# A helical minibinder against a SpoIIAA-like protein

The starting design was a three-helix minibinder of 65 residues that laid its first and third helices against a largely hydrophobic face of its target, a SpoIIAA-like protein from Alphaproteobacteria.

Target sequence: MFEILAESTPDILAIRISGKLDKSDYDRLHPWLDQRLHEQPRPAMLIVMEDFRGWDSLGAVVEDIKLDMAHHDDLRRIAMVGDQAWQKWMAMIAVPFVSAEIRYFDANEIDLARIWLRGSGNGNG

Starting design: GFEDVKEILKEMQLTIQYYKNDEEKKREKYYEFKEKLKKKKEETDDDKLKEIYQLYIERLDKLLQ

Predicted structure:
Amino acid sequence: MFEILAESTPDILAIRISGKLDKSDYDRLHPWLDQRLHEQPRPAMLIVMEDFRGWDSLGAVVEDIKLDMAHHDDLRRIAMVGDQAWQKWMAMIAVPFVSAEIRYFDANEIDLARIWLRGSGNGNG
Amino acid sequence: GFEDVKEILKEMQLTIQYYKNDEEKKREKYYEFKEKLKKKKEETDDDKLKEIYQLYIERLDKLLQ
């Protein structure tokens, strides 16, 4: 399940993923993200993983990888918030492939994630 | 299966972290992982797994350019 969070803004995109992601989730996520990136260059992104159990099929995994490849240089920071060890490893897999700074936060650290996404650091674009 | 993909990617991430300050060694390891992915792609009969391996091979190729 993919949901756009009410706190999502043009500069800091925010989504929740839960349960297992399927191709229909990516059919909604691809055009939404593509449109947001046309409207605002290099936003940050908050990804909240609540009871996230991965992908329902290998086809959904393919769509995830394609989304990541299409936008490998389009975000400045990605905060991934979740509770499970495998979610942390999945967040780290993208690190060598994308230009964004990627950090994993535990669910009890979501306020730290929001602060980090708003922090300018040296990466202001 | 997909667990083999995850295992390779986990190994790659640990290796890249270990060599984070050695760009030449990281590059050598990227080539080694590319060859491992190619081998796994040839070993599976699952077309979707082949596509997943190929996508990661392409991602590594872009890093190695």
């Amino acid at each position: 399940m993919f949901e756009i969070l009410a706190e999502s803004t043009p500069d800091i995109l925010a989504i929740r993923i839960s349960g297992k992601l399927d191709k229909s989730d990516y059919d909604r996520l691809h055009p939404w993200l593509d449109q947001r990136l046309h409207e605002q260059p290099r936003p940050a992104m908050l990804i909240v993983m609540e009871d996230f159990r991965g992908w329902d099929s290998l086809g959904a995994v393919v769509e995830d990888i394609k989304l990541d490849m299409a936008h490998h240089d389009d975000l400045r920071r990605i905060a991934m918030v979740g509770d499970q060890a495998w979610q942390k490893w999945m967040a780290m897999i993208a690190v060598p492939f994308v230009s964004a700074e990627i950090r994993y936060f535990d669910a009890n650290e979501i306020d730290l994630a929001r602060i980090w996404l708003r922090g300018s650091g040296n990466g202001n674009g | 299966g997909f667990e083999d993909v995850k295992e390779i990617l986990k190994e790659m991430q640990l290796t890249i972290q270990y060599y984070k300050n050695d760009e030449e060694k990281k590059r050598e390891k990227y080539y080694e992982f590319k060859e491992k992915l190619k081998k796994k792609k040839e070993e599976t009969d699952d077309d979707k797994l082949k596509e997943i391996y190929q996508l990661y091979i392409e991602r590594l190729d872009k890093l190695l350019q």

Binder helix 3 ran along the target's Leu58, Val62, Ile65 and Met69, while helix 1 covered the target's Trp89, Met92 and Ile93. The two helices converged on target Phe97. Each variant was made from the working design, the best found up to that point, and compared with it. All structures and outcomes here were predicted by computation, and none was checked by experiment.

## The flanks of the interface

E24K+K48D reversed two binder charges: Glu24 had no stable partner, and Lys48 lay against target Leu58 and Gly59. Introducing the pair was predicted to lower binding sharply. Asp48 kept Leu58 and hydrogen-bonded to the Gly59 backbone, but binder Arg59 lost its salt bridge to target Asp68, and contacts with target Trp89 and Pro96 lapsed. These distant losses may have mattered, though neither change could be blamed alone.

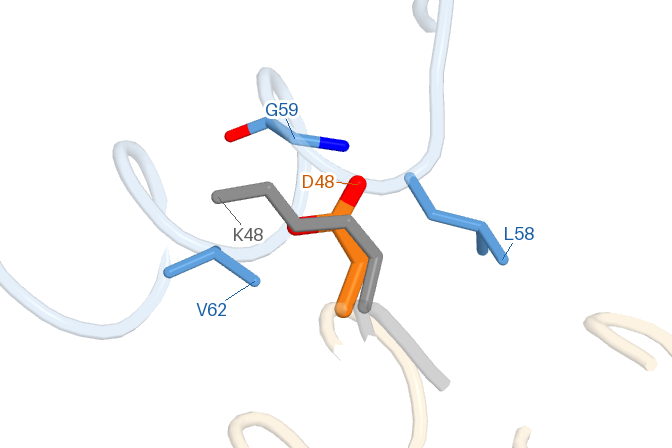
K48D beside target Leu58, Gly59 and Val62, with the old side chain gray, the new one orange and target residues blue. These views use one predicted model apiece and draw its polar contacts as dashes; the text counts only contacts that most of the models share.

The Q13A+F33Y variant replaced Gln13, which rested on target Met92, and Phe33, which lay outside the interface. It was predicted to be the stronger binder and became the working design. Ala13 touched both Met92 and Ile93 of the target, and binder Tyr56 also reached Ile93. A small, helix-favoring side chain plausibly allowed a closer fit, although Tyr33, still without a target contact, could have helped indirectly.

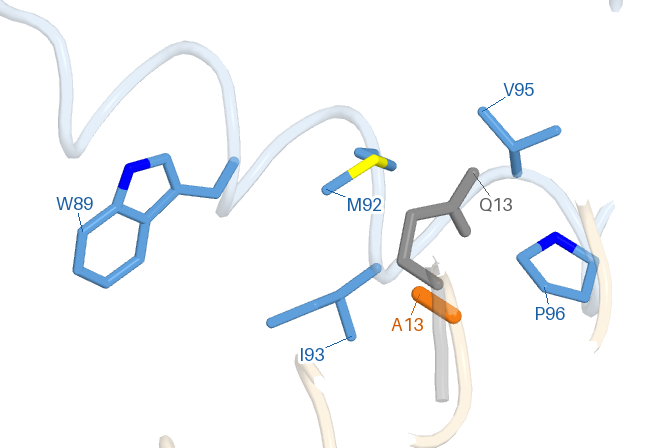
Q13A among target Trp89, Met92, Ile93 and Pro96.

## Helix 3 and the surface around target Phe97

K6F+Y56F+L60S altered Lys6, which had no steady contact, Tyr56, which touched target Ile65, Ile93 and Phe97, and Leu60, another neighbor of Phe97. The computed effect on binding was strongly negative. No reliable binding geometry emerged, so the cause was uncertain, but a small polar serine would be a poor cover for an aromatic ring.

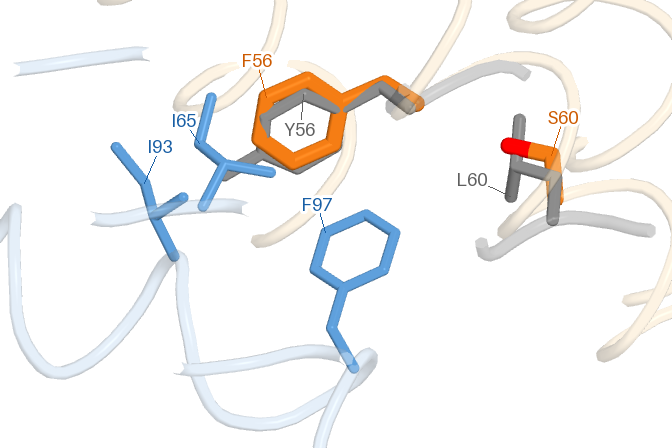
Y56F and L60S near target Ile65, Ile93 and Phe97.

I52V+L60W+L63Q changed Ile52, seated among target Leu58, Val61, Val62 and Ile65, and two leucines beside target Phe97. Carrying these changes, the modelled complex appeared far less stable, and the binder could not be placed with confidence. A shortened side chain at 52, added bulk at 60 and polarity at 63 might each have disturbed the packing.

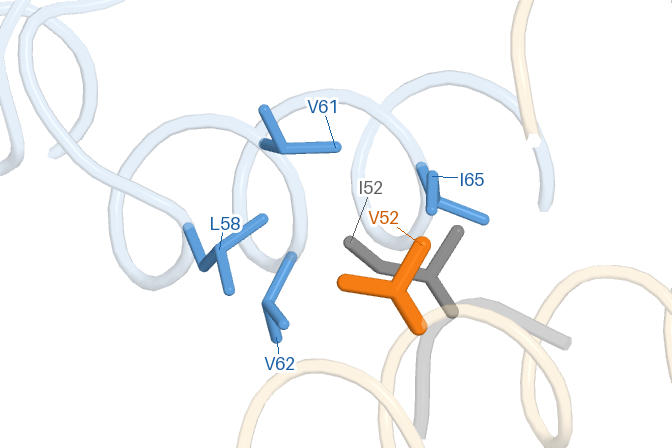
I52V among target Leu58, Val61, Val62 and Ile65.

In E58M+R59N+L60V, the outgoing Glu58 had grazed target Met69, Arg59 had paired with target Asp68 while lying across Met69 and Phe97, and Leu60 had met Phe97. Introducing the three changes was expected to lower binding greatly. The arrangement of the complex was left unresolved; asparagine may have lacked the reach and charge to stand in for arginine.

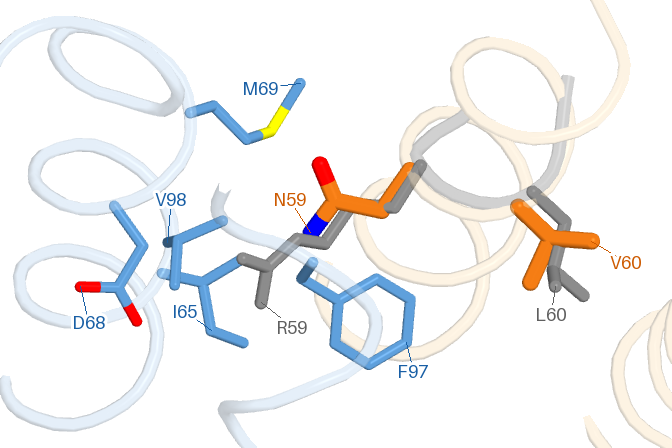
R59N and L60V near target Asp68, Met69 and Phe97.

The R59K+L63M variant exchanged the same arginine along with Leu63, which covered target Pro96 and Phe97. It was predicted to be much the weaker binder. Both new residues kept the old packing partners, but Lys59 made no salt bridge to target Asp68, and binder Tyr56 left target Ile93. Positive charge alone seemed insufficient at 59, although Met63 may have shared the responsibility.

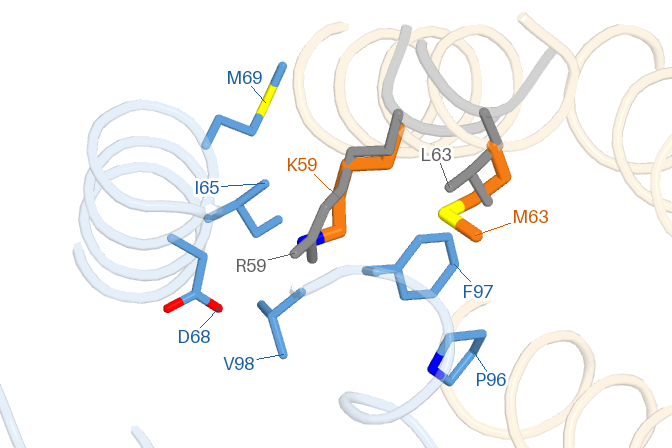
R59K and L63M near target Asp68, Met69, Pro96 and Phe97.

## Helix 1 and its neighbors at the interface

F2L+D46A replaced Phe2, which lay on target Leu58 and Val61, and the loop residue Asp46, which brushed Leu58. The predicted effect on binding was negative. Leu2 kept both partners, Ala46 had none, and binder Ile52 lost Leu58, suggesting a looser fit at this end.

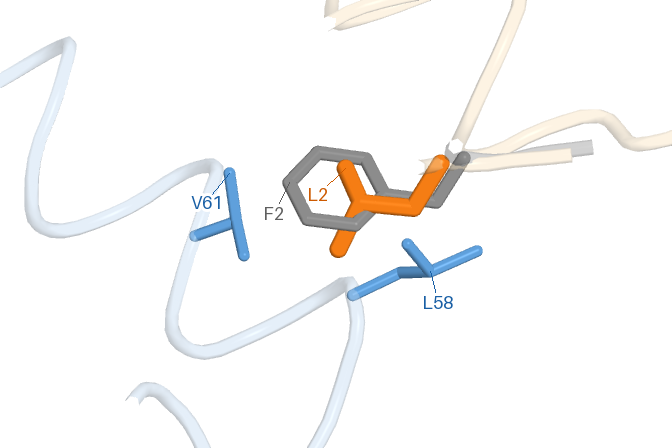
F2L beside target Leu58 and Val61.

A13T+R59I+L60Y changed Ala13, next to target Met92 and Ile93, together with the arginine and leucine at target Phe97. With these changes, the computed complex appeared much less stable. No trustworthy placement was found. Both threonine and isoleucine branch close to the backbone, which may have hindered the fit, and isoleucine could not supply arginine's polar bonds.

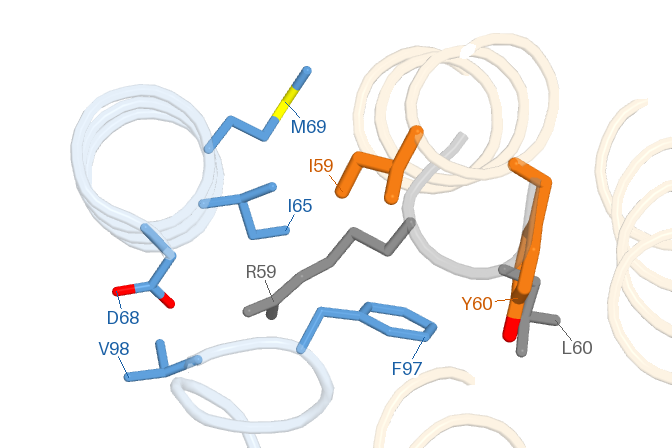
R59I and L60Y near target Asp68, Met69 and Phe97.

K10I+L63Y replaced Lys10, only lightly in touch with target Trp89 and Ile93, and Leu63, on target Pro96 and Phe97. Introducing both was predicted to lower binding steeply. The model settled on no convincing complex, so crowding by Tyr63 remained a conjecture.

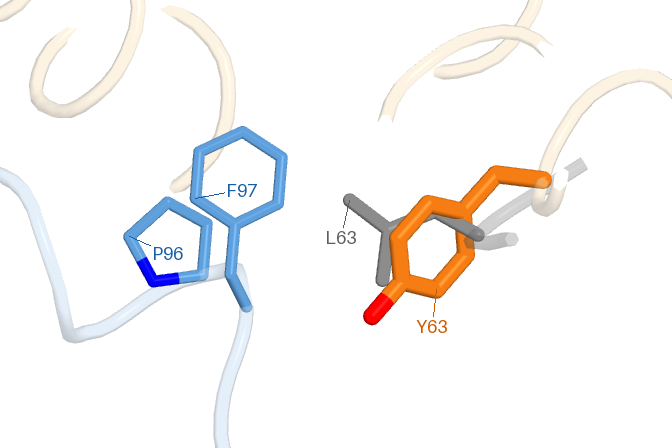
L63Y beside target Pro96 and Phe97.

The K6F+K48D variant combined two earlier changes, at the unengaged Lys6 and at Lys48 beside target Leu58 and Gly59. It was modelled as the stronger binder and was carried forward. Phe6 found target Trp55 and Val61, and Asp48 again bonded to the Gly59 backbone. Binder Ala13 and Ile16 gained target Pro96 and Phe97, respectively, while helix 3 gave up some contacts. The new ring probably buried more hydrophobic surface, and aspartate suits the exposed backbone amides at the start of a helix, where Gly59 sat. Both changes had appeared in rejected variants, so their value seemed to depend on what accompanied them.

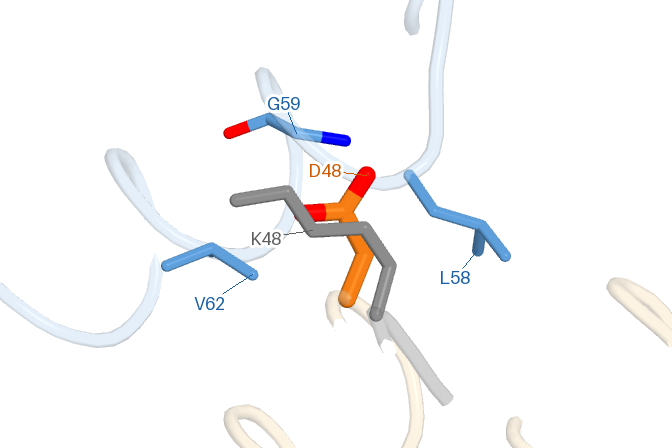
K48D beside target Leu58, Gly59 and Val62.

K10M+A13Y altered Lys10, now resting on target Trp89, and Ala13, now on target Ile93 and Pro96. The expected effect on binding was strongly negative. Met10 kept Trp89 and Tyr13 spread over target Trp89, Met92, Val95 and Pro96, but binder Phe2 lost target Leu58 and Phe6 lost both its partners. The large tyrosine may have levered helix 1 out of position.

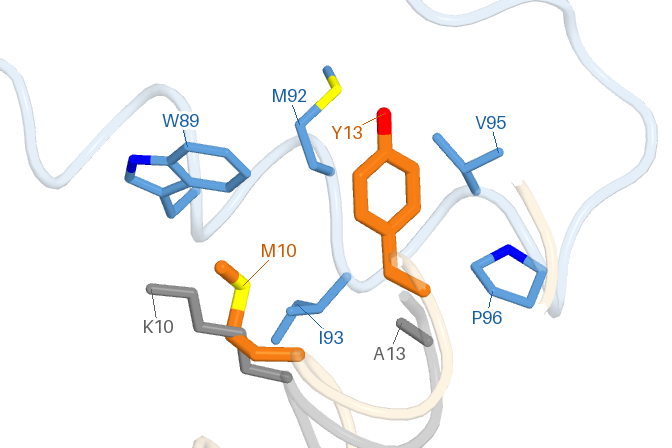
A13Y and K10M near target Trp89, Met92, Ile93 and Pro96.

F2L+K10F replaced Phe2, by then against target Trp55, Ser57 and Leu58, and Lys10, on target Trp89. Carrying this pair, the predicted complex appeared less stable than the working design. Leu2 touched target Leu58 and Val61, Phe10 covered target Trp89, Met92 and Ile93, and binder Phe6 lost Val61. Leucine at 2 had now featured in two setbacks, though never alone.

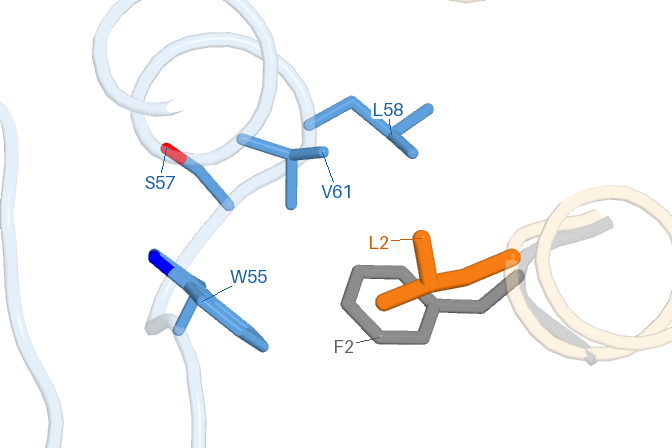
F2L near target Trp55, Ser57, Leu58 and Val61.

## The hydrophobic center

T15D+L49F+Y56F changed Thr15, which had no lasting contact, Leu49, on target Leu58, and Tyr56, on target Ile65, Met69 and Phe97. Introducing them was computed to lower binding substantially. Asp15 stayed clear of the target, Phe49 kept Leu58, and Phe56 lost Met69. Binder Phe6 and Ala13 also lost contacts, hinting that the disturbance spread across the interface.

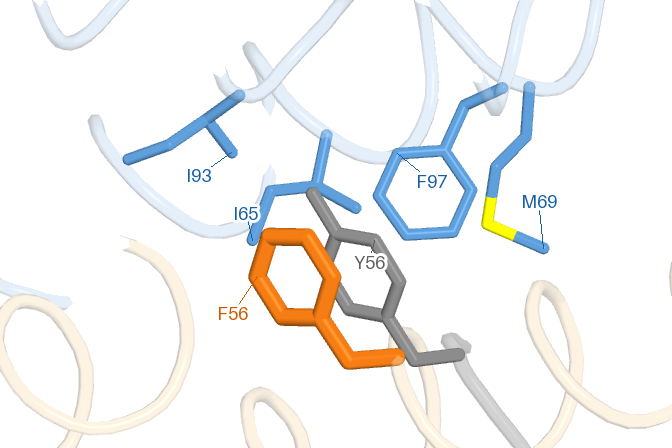
Y56F among target Ile65, Met69, Ile93 and Phe97.

The L9V+L60V+L63V variant shortened three leucines: Leu9 on target Ile93, Leu60 at the fringe of target Phe97, and Leu63 against that ring. It was predicted to be by far the weaker binder. The valines kept those partners, yet binder Phe6 and Ala13 again lost contacts. Valine's shorter reach and lower helix propensity offered a likely explanation.

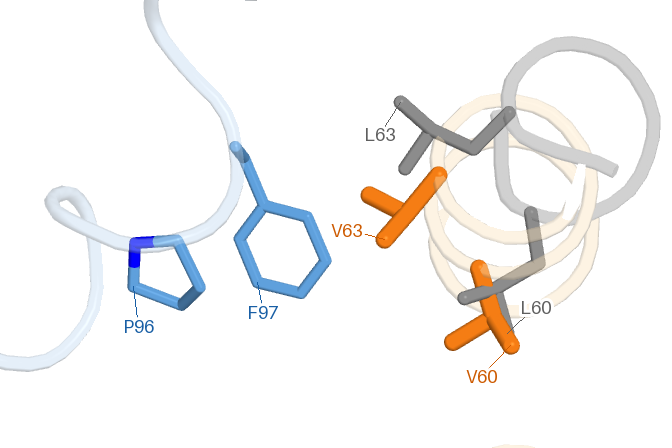
L63V and L60V beside target Pro96 and Phe97.

## The rim at target Trp89, His72 and Leu58

K10L+D46N+K62E replaced Lys10 on target Trp89, Asp46 at the edge of target Leu58, and Lys62, which had no regular partner. The predicted effect on binding was positive, and this became the working design. Leu10 lay on both Trp89 and target Ile93, Asn46 still grazed Leu58, and Glu62 just reached target His72. Binder Phe6 left target Trp55 and Val61. Leucine probably suited the nonpolar patch better than lysine, but its contribution was not isolated.

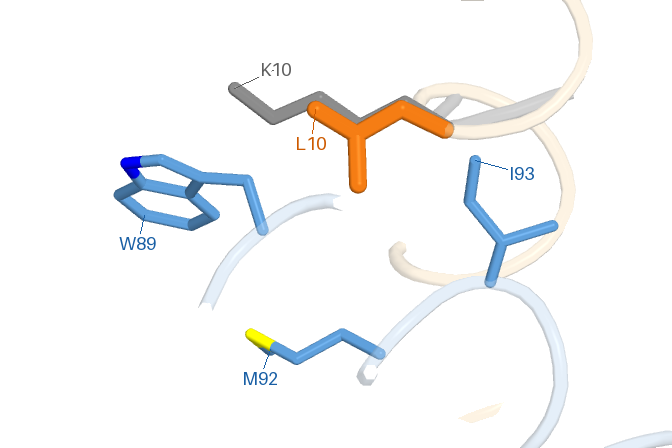
K10L near target Trp89, Met92 and Ile93.

L10M+E62F+L63H changed Leu10 on target Trp89 and Ile93, Glu62 near target His72, and Leu63 on target Phe97. Carrying them, the modelled complex appeared less stable. Met10 and His63 kept the old partners and Phe62 settled against His72, but binder Arg59 lost its hydrogen bond to that histidine. The added packing may not have repaid this loss or the greater polarity at 63.

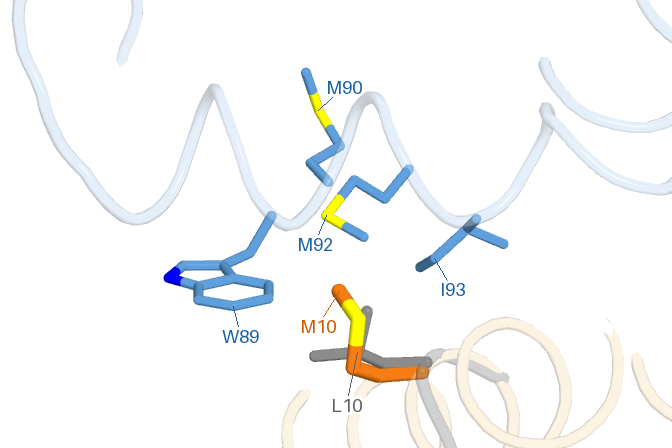
L10M near target Trp89, Met90, Met92 and Ile93.

F2P+E51L replaced Phe2, on target Ser57, Leu58 and Val61, and Glu51, on target Val62. Introducing the pair was predicted to leave binding about the same, and the working design was retained. Pro2 touched only Leu58, while Leu51 kept Val62. The contacts did not explain why losing the ring cost so little.

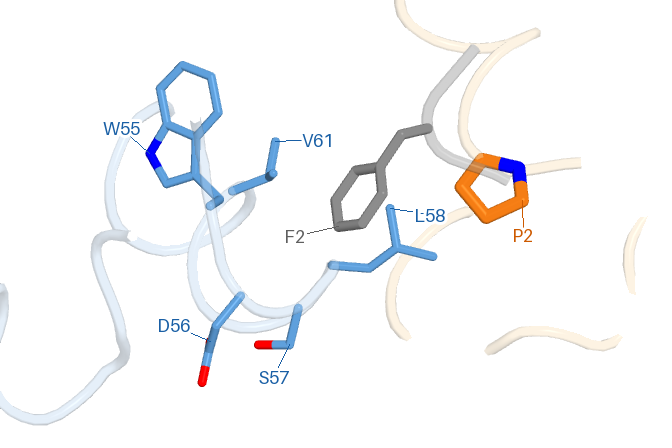
F2P near target Trp55, Ser57, Leu58 and Val61.

## The interface as a whole

The best design carried K6F+K10L+Q13A+F33Y+D46N+K48D+K62E and was predicted, with a confidently modelled interface, to bind far better than the starting design.

Final design: GFEDVFEILLEMALTIQYYKNDEEKKREKYYEYKEKLKKKKEETDNDDLKEIYQLYIERLDELLQ

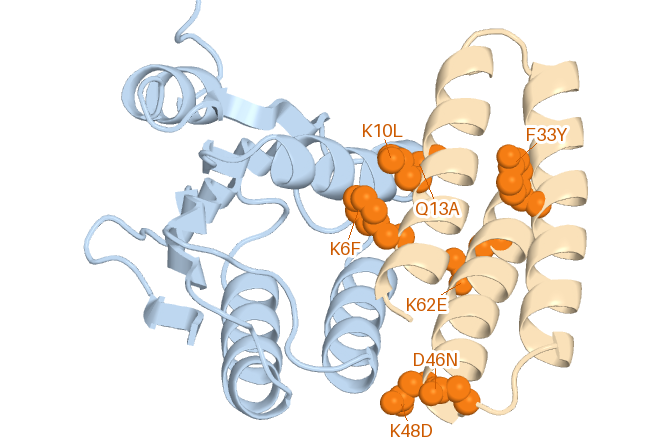
The final complex, with the target pale blue, the binder pale orange and side chains that differ from the start as orange spheres.

On binder helix 1, the predictions favored a hydrophobic face with carefully distributed bulk. Phe6, which finally lay on target Trp89, Met90 and Ile93, joined Leu9, Leu10 and Leu14 over that patch. A small Ala13 fitted against target Ile93 and Pro96, while binder Met12 and Ile16 reached target Phe97.

On helix 3, they favored a hydrogen-bond acceptor, Asp48, at the target's Gly59 backbone, followed by Ile52, Leu55 and Tyr56 around target Ile65, and Leu60 and Leu63 at Phe97. Position 59 appeared to need arginine's length and polar tip, which in the end bonded to target His72 and the Phe97 backbone in place of Asp68.

The predictions disfavored enlarging Ala13, putting leucine at 2, removing the Tyr56 hydroxyl, and replacing Arg59, Leu60 or Leu63. Because every change came in combination, these were recurring patterns rather than separate effects. The favored variants left the binder's core around target Phe97 intact and improved the fit beside it.